Interviewer: The target is 30S ribosomal protein S24e from Nitrososphaerota, a protein of the small ribosomal subunit; the stretch used here may be a single domain of it.
Target sequence: MEFIETNQTYNKLLKRHELHALIEFEQSPPTRKEMAQAIASRFNVPENHVVILKMECLFGSRRMRVHSHIYDNADDMRRFERGYILKRNELVQ
The binder is an antibody Fv, with a heavy chain (HC) and a light chain (LC), each numbered straight through from its first residue.
Starting sequence: VH: EVQLVESGAEVKKPGSSVKVSCKASGGTLGNYLITWVRQAPGQGLEWVGGFNLIFPITNYAQKFQGRVTITADESTSTAYMELTSLTSEDTAVYYCARQLSPDVNALAPWGQGTLVTVSS VL: DIQLTQSPSSLSASVGDRVTITCQASQDIKKNLNWYQQKPGKAPNLLIYDATSLQTGVPSRFRGSGSGTDFTFTISSLQPEDIATYYCQQLDGMKVTFGQGTRLEIK

Modelled complex:
Amino acid sequence: MEFIETNQTYNKLLKRHELHALIEFEQSPPTRKEMAQAIASRFNVPENHVVILKMECLFGSRRMRVHSHIYDNADDMRRFERGYILKRNELVQ
Amino acid sequence: EVQLVESGAEVKKPGSSVKVSCKASGGTLGNYLITWVRQAPGQGLEWVGGFNLIFPITNYAQKFQGRVTITADESTSTAYMELTSLTSEDTAVYYCARQLSPDVNALAPWGQGTLVTVSS
Amino acid sequence: DIQLTQSPSSLSASVGDRVTITCQASQDIKKNLNWYQQKPGKAPNLLIYDATSLQTGVPSRFRGSGSGTDFTFTISSLQPEDIATYYCQQLDGMKVTFGQGTRLEIK
């Protein structure tokens, strides 16, 4: 997996970085967990602070657009992120 | 060239706390990961925890969770590691180290080390 | 969590010998492995990063190779000043893992 483009902004009110990335994959699209792990590795942040919002494959290519939040701490993540998103990311029960 | 200069050696009693400082000289801490590593006498290197200056996020080794606090003061280019409820097993040299660059997951430079001795 | 296993834990060699140290990761870490030299009473010193890249100022007799789970550190011709303990290390997602170290002595 390779990060082709990354753009991030800090949301001071929600205490999170909002990341938009374009990635390229070799064989099959990454799972949500694999994508969270890749972001955690790329930016040196704990995986349990990374939330994947959306993953969209680009037509006819091995490329994907990813929307992610990286929270300053887990308490703010649980306060501000939607519960179903947290469950989908396996960050809560 | 950035150098990391740590605070001086300390002798502590069991149950007390220690706070070690790590100051960047010849530059800043930068927008990098700062990490703390300790080494007990005759032993290997053991990760304590770190602070990502870009994302102001801390992470600690499970062994130290609840006893360690890592902070940074960007205005003074100084990072701190505080370890509480000390025992003789915490006797070690404590190093700070900086991530080499944002794209390289190696550690350089290193501080000179701070000997913390915990004895009755 | 990643575990790094170094081999051997200690070794003795003569000046001029080729020295090889291995590091095995518990899972695929690609090329995300670094090698350090630590002399007694000193902080670790970075020799090799990203498995194969030589840090600035490090003599060319030091070499790293490998990827995935199996990594090798080599000194092509051992010098007296190479007496030290050598560590492999991985940093990922803020987590830092060290191998247990390899103590190198001169015969």
């Amino acid at each position: 997996m390779e990060f082709i483009e990354t753009n991030q902004t800090y949301n001071k009110l929600l205490k999170r970085h909002e990341l938009h990335a374009l990635i390229e994959f070799e064989q099959s699209p990454p799972t949500r967990k694999e994508m969270a792990q890749a972001i955690a590795s790329r930016f040196n942040v704990p995986e349990n602070h990374v939330v994947i919002l959306k993953m969209e494959c680009l037509f006819g290519s091995r490329r994907m657009r990813v929307h992610s939040h990286i929270y300053d701490n887990a308490d703010d993540m649980r306060r501000f992120e939607r519960g179903y998103i947290l469950k989908r990311n396996e960050l809560v029960q | 060239e950035v150098q990391l200069v740590e605070s001086g050696a300390e002798v502590k009693k069991p149950g007390s706390s220690v706070k070690v400082s790590c100051k960047a000289s010849g530059g800043t801490l930068g927008n990098y990961l700062i990490t703390w590593v300790r080494q007990a006498p005759g032993q290997g290197l053991e990760w304590v925890g770190g602070f990502n200056l870009i994302f102001p996020i801390t992470n600690y080794a499970q062994k130290f969770q609840g006893r360690v606090t890592i902070t940074a003061d960007e205005s003074t280019s100084t990072a701190y590691m505080e370890l509480t409820s000390l025992t003789s097993e915490d006797t070690a040299v404590y190093y700070c180290a900086r991530q080499l660059s944002p794209d390289v997951n190696a550690l350089a430079p290193w501080g000179q080390g701070t000997l913390v001795t915990v004895s009755s | 969590d990643i575990q790094l296993t170094q081999s051997p834990s200690s070794l003795s060699a003569s000046v001029g010998d080729r020295v090889t140290i291995t590091c095995q990761a518990s899972q695929d870490i690609k090329k995300n492995l670094n090698w350090y030299q630590q002399k007694p009473g000193k902080a670790p010193n970075l020799l090799i990063y990203d498995a194969t890249s030589l840090q600035t100022g490090v003599p060319s007799r030091f070499r790293g190779s490998g990827s995935g789970t199996d990594f090798t550190f080599t000194i092509s011709s051992l010098q007296p000043e190479d007496i030290a303990t050598y560590y492999c290390q991985q940093l990922d997602g803020m987590k830092v893992t060290f191998g247990q170290g390899t103590r190198l002595e001169i015969k």
Where does this antibody sit on the target?

Designer: On a patch built from target helix residues Gln37, Ala40, Ser41, Phe43, Glu47 and His49, strand residues Gln8, His17, Ile70 and Tyr71, and loop residues Asn44, Val45, Pro46 and Asp72. In the starting model, CDR-H2 supplies most of the heavy chain's contacts. HC Phe55 packs against Gln8, His17, Phe43, Val45 and Ile70; HC Ile57 against Val45, Pro46 and Asp72; HC Asn59 against Pro46. The HC Asn52 side chain hydrogen-bonds to the backbone of Phe43 and Asn44. From CDR-H3, HC Asn105 hydrogen-bonds to Asn44. In CDR-L3, LC Asp92 bonds to and packs on Ser41, the backbones of LC Gly93 and LC Met94 bond to Asn44, and the Met94 side chain covers Asn44, Val45 and Pro46.

Interviewer: How far can these descriptions be trusted?

Designer: The structures are computed, and so is every verdict on whether a mutation strengthens, weakens or preserves binding; nothing here is measured. Whether any of these antibodies really binds is unknown. Each mutant is compared with the parent sequence, meaning the best design so far.

Interviewer: Start in CDR-H2, with HC Ile54→Leu/Ile57→Arg.

Designer: This mutant is much less likely to bind, by the model, so the parent sequence stays. Ile54 only grazes target His17, while Ile57 packs on Val45, Pro46 and Asp72. Neither new side chain gets a reliable placement. Arg57 may suffer because it puts a charge against the greasy Val45 and Pro46, even with acidic Asp72 nearby, but the pair can't be separated.

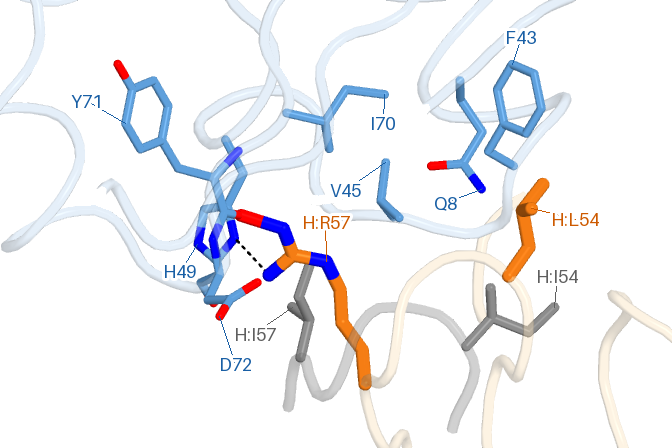
HC Ile54→Leu/Ile57→Arg, with the old side chains in gray, the new ones in orange and target residues including Val45, Ile70 and Asp72 in blue. In every panel, a dashed line is a polar contact in that particular model; only those that persist from model to model count as bonds in the text.

Interviewer: And HC Phe55→Tyr/Ile57→Tyr, two tyrosines in the same loop?

Designer: It is expected to be a much weaker binder, and the parent sequence is kept. Phe55 has the widest set of contacts in the loop, touching Gln8, His17, Phe43, Val45 and Ile70, and Ile57 covers Val45, Pro46 and Asp72. The model can't settle either tyrosine. Perhaps the added hydroxyls are unwelcome among so many greasy neighbors; which tyrosine matters more is open.

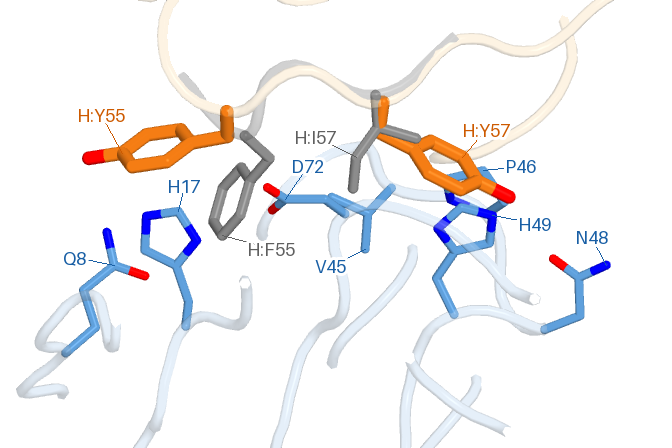
HC Phe55→Tyr/Ile57→Tyr laid onto the earlier design's pose, near target Gln8, His17, Val45, Pro46 and Asp72.

Interviewer: What about the light chain, with LC Met94→Leu in CDR-L3?

Designer: By the model this mutant is less likely to bind, though the drop is not among the largest. The parent keeps Met94, whose backbone bonds to Asn44 and whose side chain packs on Asn44, Val45 and Pro46. Leu94 has no dependable position in the model. Both side chains are greasy and similar in size, so the contacts offer no clear reason.

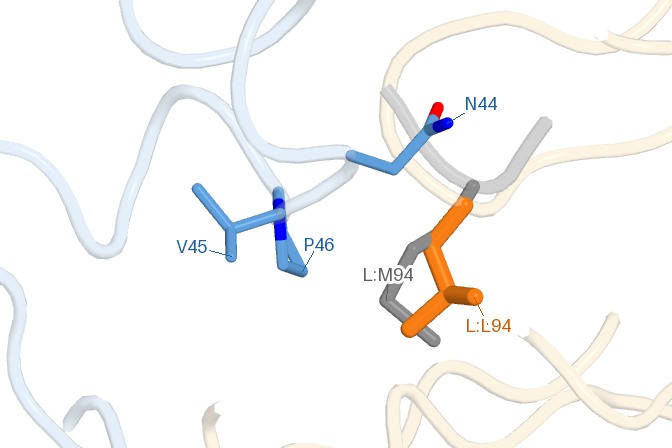
LC Met94→Leu beside target Asn44, Val45 and Pro46.

Interviewer: Now HC Ile54→Phe/Asp103→Glu, which joins CDR-H2 and CDR-H3.

Designer: The prediction is a much weaker binder, and neither mutation is carried forward. Ile54 makes only slight contact with His17, and Asp103 has no lasting contact with the target. Both replacements are placed without confidence. Phe is bulkier than Ile, which might disturb the loop, but the lost contacts are too few to explain so large a fall.

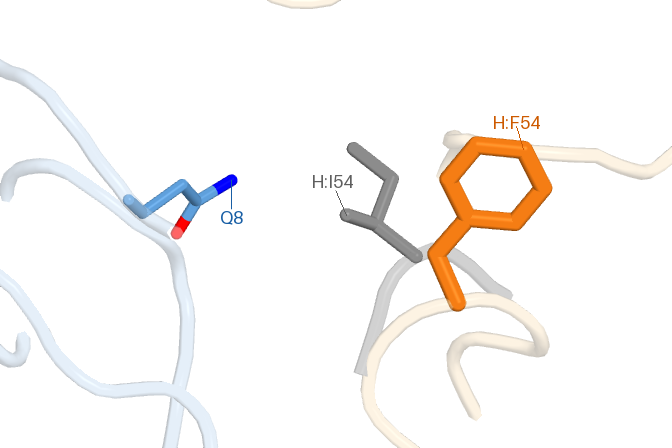
HC Ile54→Phe, from the mutant that also carries Asp103→Glu, laid onto the earlier design's pose near target Gln8.

Interviewer: Take HC Asn52→Tyr/Ile54→Leu.

Designer: This one is also much less likely to bind, by the model, and the parent sequence is unchanged. Asn52 uses its side chain to hydrogen-bond to the backbone of Phe43 and Asn44, whereas Ile54 does little beyond brushing His17. The model is unsure where Tyr52 and Leu54 go. A likely cost is swapping a compact polar amide for a large aromatic ring, although Leu54 may contribute.

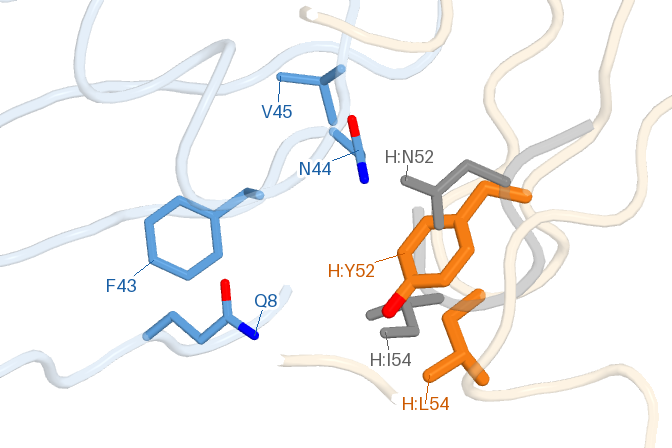
HC Asn52→Tyr/Ile54→Leu laid onto the earlier design's pose, with target Gln8, Phe43, Asn44 and Val45.

Interviewer: HC Pro56→Tyr/Ile57→Tyr changes two neighbors. How does it do?

Designer: It is expected to bind much more weakly, so Pro56 and Ile57 remain. Pro56 has a marginal contact with Asp72; Ile57 is the one packed on Val45, Pro46 and Asp72. Neither Tyr is placed reliably. Two large rings replacing two smaller side chains may be too much bulk here, but the result doesn't say which one does the harm.

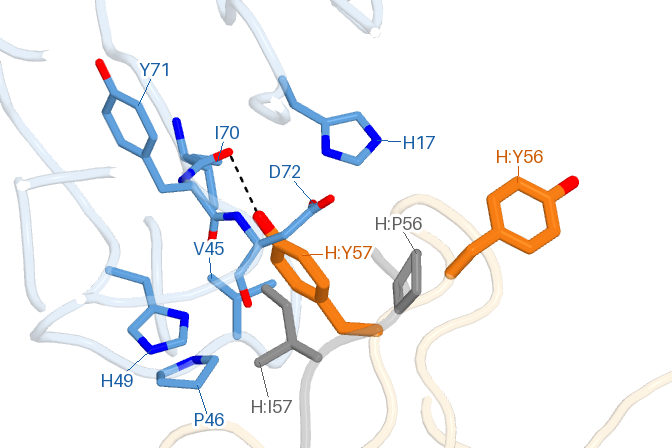
HC Pro56→Tyr/Ile57→Tyr near target Val45, Pro46, Ile70, Tyr71 and Asp72.

Interviewer: Back to CDR-L3, with LC Leu91→Glu.

Designer: Much less likely to bind, by the model; the parent sequence holds on to Leu91. That leucine touches Asn44 only lightly, and Glu91 has no trustworthy placement. Replacing a greasy side chain with a negatively charged one is a drastic change, and that may be the reason, since there is little direct contact to lose.

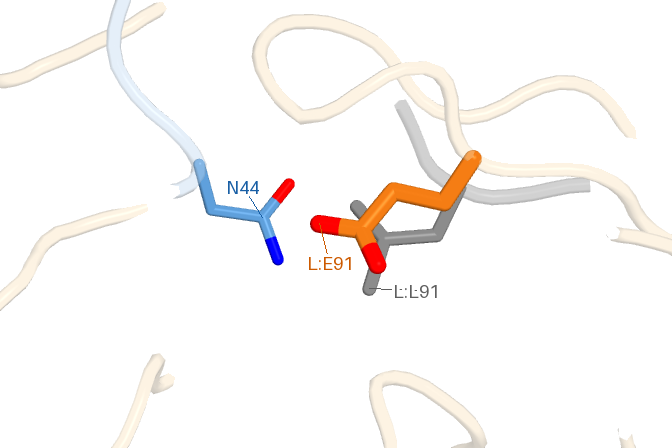
LC Leu91→Glu laid onto the earlier design's pose, beside target Asn44.

Interviewer: In CDR-H3, what does HC Asn105→Leu do?

Designer: It makes a weaker binder, by prediction, and is not kept. Asn105 hydrogen-bonds to target Asn44. Leu105 makes no lasting contact with the target, and the backbone bond from LC Gly93 to Asn44 disappears as well. The simplest inference is that leucine's side chain cannot hydrogen-bond, leaving polar Asn44 without a partner.

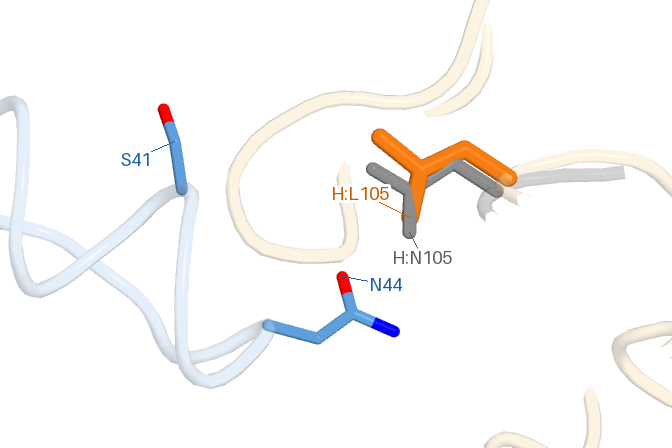
HC Asn105→Leu near target Ser41 and Asn44.

Interviewer: LC Gly93→Phe/Met94→Ala moves bulk from one residue to the next. The result?

Designer: The mutant is expected to be a much weaker binder, and the parent sequence stands. Gly93 and Met94 both bond to Asn44 through their backbones, and Met94 also packs on Asn44, Val45 and Pro46. Confidence in both new residues is lost. Ala94 is probably too small to replace the methionine's packing, but Phe93 changes at the same time, so the blame can't be assigned.

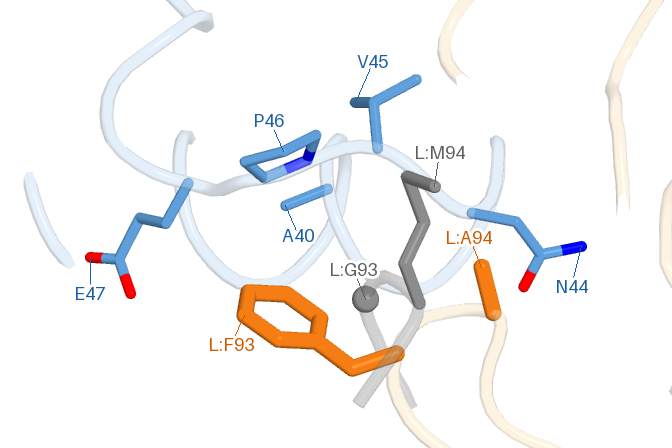
LC Gly93→Phe/Met94→Ala near target Ala40, Asn44, Val45, Pro46 and Glu47.

Interviewer: One from each chain: HC Asn105→Ala / LC Asp92→Glu.

Designer: Less likely to bind, by the model, so both original residues stay. Asn105 bonds to Asn44, and Asp92 bonds to and packs on Ser41. In the mutant, neither position is modelled with confidence. Alanine has no polar group to replace the asparagine's, which fits the result for Leu105. Glu92 keeps the charge but is longer, and its share of the loss is unknown.

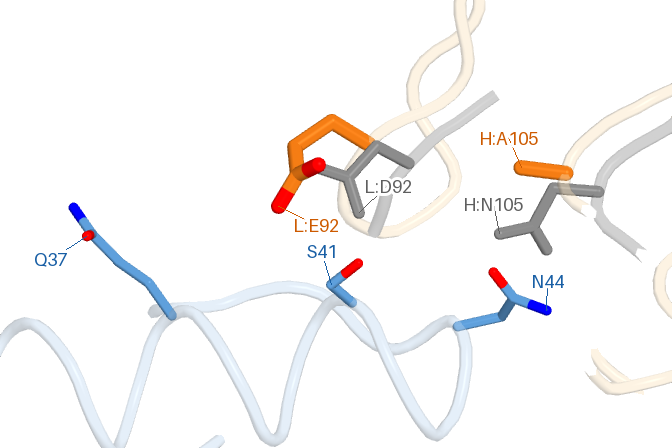
HC Asn105→Ala / LC Asp92→Glu near target Gln37, Ser41 and Asn44.

Interviewer: HC Ile54→His is a single mutation. What happens?

Designer: It is predicted to bind much more weakly, and Ile54 remains in the parent sequence. The isoleucine only skims His17, and His54 can't be placed reliably. With so little contact at stake, the interface doesn't explain the size of the drop. It does show that this position can matter without touching the target much.

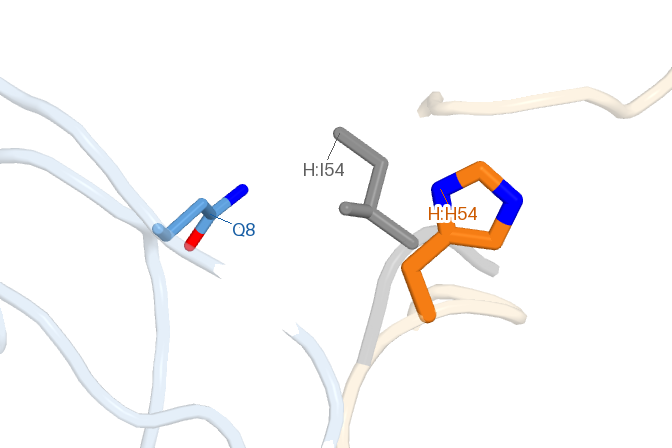
HC Ile54→His laid onto the earlier design's pose, near target Gln8.

Interviewer: And LC Gly93→Arg?

Designer: This mutant is more likely to bind, by the model, and becomes the new parent sequence. Gly93 offers only its backbone bond to Asn44. Arg93 keeps that bond and adds a side chain that packs on Ala40 and Ser41 and forms a salt bridge with Glu47. The opposite charges of Arg93 and Glu47 plausibly account for the gain.

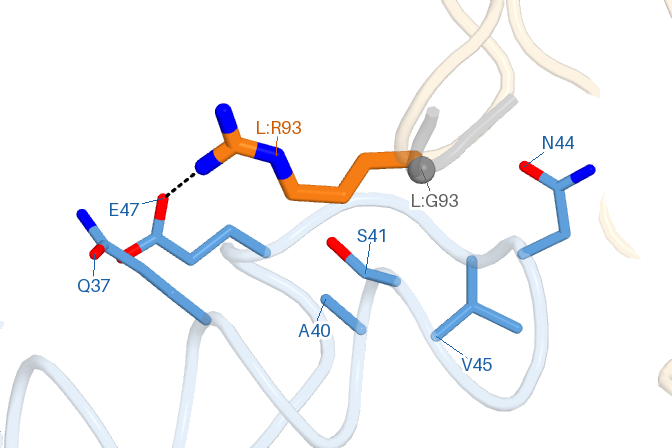
LC Gly93→Arg near target Gln37, Ala40, Ser41, Asn44 and Glu47.

Interviewer: With Arg93 in place, try HC Leu33→Thr in CDR-H1.

Designer: A much weaker binder is expected, and the parent sequence, with LC Arg93, is unchanged. Leu33 has only a faint contact with Asn44, and the model gives Thr33 no firm position. Threonine is smaller and more polar than leucine, which may unsettle the surroundings, but the direct contacts don't account for the loss.

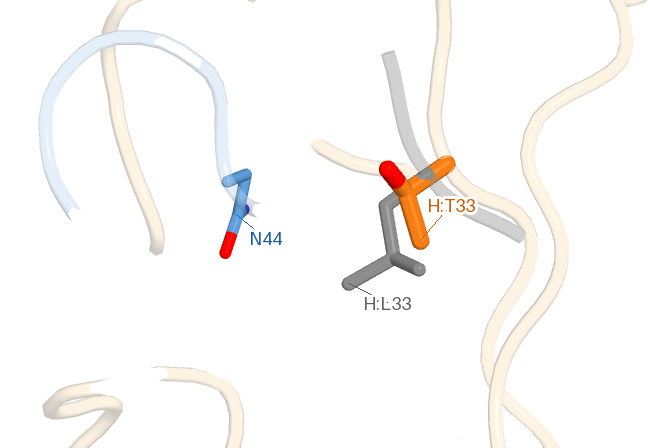
HC Leu33→Thr laid onto the earlier design's pose, beside target Asn44.

Interviewer: LC Arg93→Lys/Met94→Leu revisits two positions. How does it compare?

Designer: It is expected to be a stronger binder than the Arg93 parent, so both mutations are carried forward. Lys93 packs on Gln37, Ala40 and Ser41, hydrogen-bonds to Ser41 and keeps the backbone bond to Asn44, though the salt bridge with Glu47 is no longer seen. Leu94 keeps its own backbone bond to Asn44 and packs on Val45 and Pro46, and HC Leu33 now packs on Asn44. Lysine retains the positive charge, which may help. Leu94 looked worse beside Gly93, so its effect may depend on its neighbor; the pair doesn't settle that.

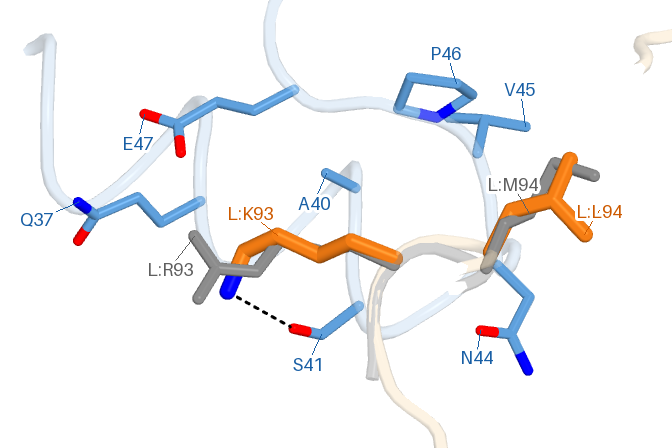
LC Arg93→Lys/Met94→Leu near target Gln37, Ser41, Asn44, Pro46 and Glu47.

Interviewer: Now HC Ile54→Gln/Pro56→Gly.

Designer: More likely to bind, by the model, and both mutations join the parent sequence. The contacts hardly show why: Gln54 lightly touches Gln8 and His17, where Ile54 met only His17, and position 56 has no lasting contact before or after. The packing of HC Leu33 on Asn44 is even lost. Glutamine's polarity may suit Gln8 and His17, but the gain belongs to the pair and remains largely unexplained.

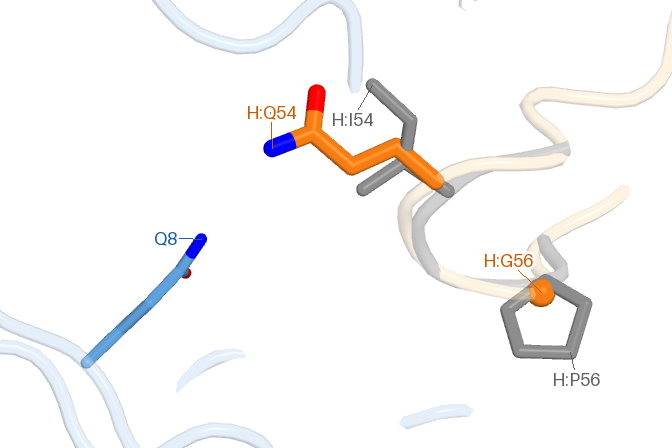
HC Ile54→Gln/Pro56→Gly near target Gln8.

Interviewer: What does HC Phe55→Thr do to that parent?

Designer: It is much less likely to bind, by the model, and Phe55 stays. The phenylalanine packs on Gln8, His17, Phe43, Val45 and Ile70; Thr55 has no reliable placement. Here the mutation stands alone, so the loss can be tied to this position. A small, partly polar side chain probably cannot replace the broad greasy surface of an aromatic ring.

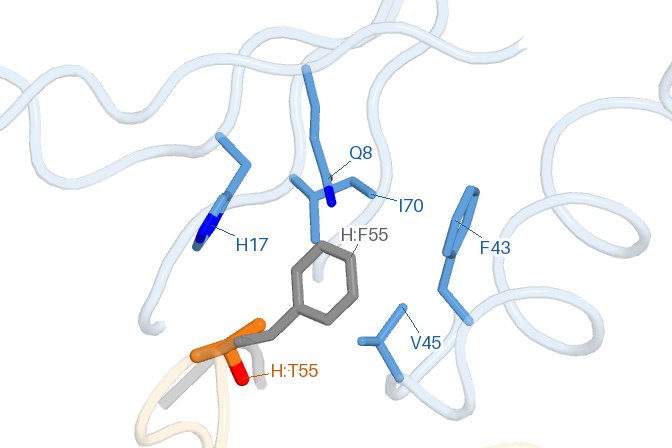
HC Phe55→Thr laid onto the earlier design's pose, near target Gln8, His17, Phe43, Val45 and Ile70.

Interviewer: HC Thr58→Phe / LC Leu94→Trp adds an aromatic ring on each chain.

Designer: The mutant is predicted to be a much weaker binder, and neither ring is kept. Thr58 barely meets Pro46, while Leu94 packs on Val45 and Pro46 and bonds to Asn44 through its backbone. Both aromatic residues are modelled without confidence. Too much bulk around Pro46 is a reasonable suspicion, but either ring could be responsible.

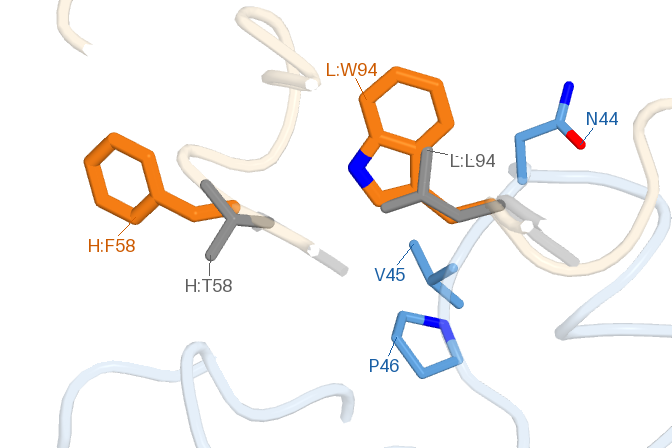
HC Thr58→Phe / LC Leu94→Trp near target Asn44, Val45 and Pro46.

Interviewer: And LC Leu91→Ser/Lys93→Ala?

Designer: Much less likely to bind, by the model; the parent sequence keeps Leu91 and Lys93. Leu91 has its usual light contact with Asn44. Lys93 now packs on Gln37 and Ala40, with its backbone bonded to Asn44. The replacements have no dependable positions. Alanine loses the lysine's length and charge, a likely cost, though Ser91 may add to it.

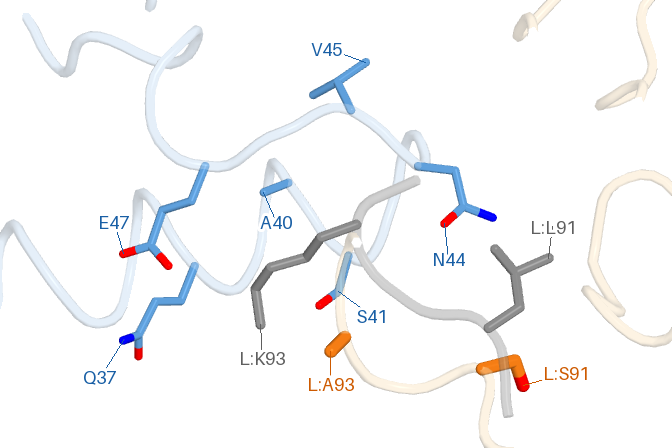
LC Leu91→Ser/Lys93→Ala laid onto the earlier design's pose, near target Gln37, Ala40, Ser41, Asn44 and Glu47.

Interviewer: So which design finishes as the best?

Designer: The parent sequence that carries HC Ile54→Gln/Pro56→Gly and LC Gly93→Lys/Met94→Leu. It is much more likely to bind than the starting design, by the model, and its predicted interface is a confident one.
Final sequence: VH: EVQLVESGAEVKKPGSSVKVSCKASGGTLGNYLITWVRQAPGQGLEWVGGFNLQFGITNYAQKFQGRVTITADESTSTAYMELTSLTSEDTAVYYCARQLSPDVNALAPWGQGTLVTVSS VL: DIQLTQSPSSLSASVGDRVTITCQASQDIKKNLNWYQQKPGKAPNLLIYDATSLQTGVPSRFRGSGSGTDFTFTISSLQPEDIATYYCQQLDKLKVTFGQGTRLEIK

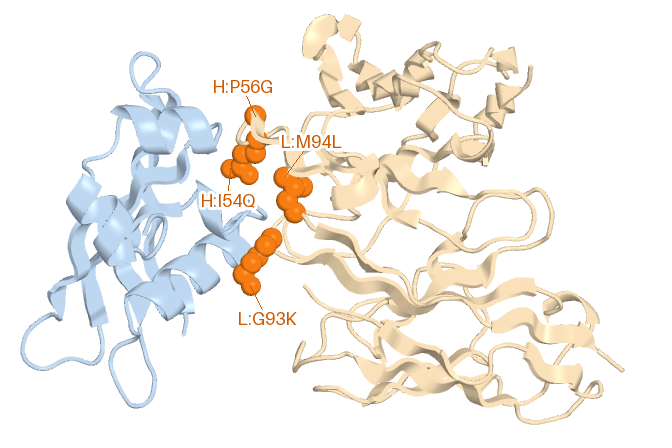
The whole final complex, with the target in pale blue, the binder in pale orange and the side chains that differ from the start shown as orange spheres.

Interviewer: What does this target want from a binder?

Designer: The predictions favor a greasy center with polar contacts around it. At HC 55 they favor phenylalanine, set against Gln8, His17, Phe43, Val45 and Ile70: threonine alone is much worse, and tyrosine fails in a pair. At HC 57, isoleucine suits Val45, Pro46 and Asp72; arginine and tyrosine both do badly there, but always alongside another mutation.

Target Asn44 wants polar partners. HC Asn105 is best kept, since leucine alone weakens the prediction and alanine does so in a pair. HC Asn52 also looks worth keeping for its bonds to the backbone of Phe43 and Asn44, though its only test came with a second mutation.

On the light chain, position 93 favors a long, positively charged side chain near Gln37, Ala40, Ser41 and Glu47. Arginine beats glycine on its own, and lysine does well together with Leu94. Phenylalanine and alanine fare badly there, each in a pair. Position 94 favors a mid-sized greasy residue against Val45 and Pro46, with the choice between methionine and leucine apparently depending on residue 93; alanine and tryptophan both appear in losing pairs.

Interviewer: And what should a designer avoid?

Designer: Treating residues with few contacts as free to change. HC Leu33→Thr, HC Ile54→His and LC Leu91→Glu each bring a large predicted loss despite little contact with the target. HC 54 does accept glutamine when Gly56 comes with it, for reasons the contacts leave unclear. The predictions also advise against putting a negative charge at LC 91, or crowding Pro46 with large aromatic rings, though that last warning rests on paired mutations.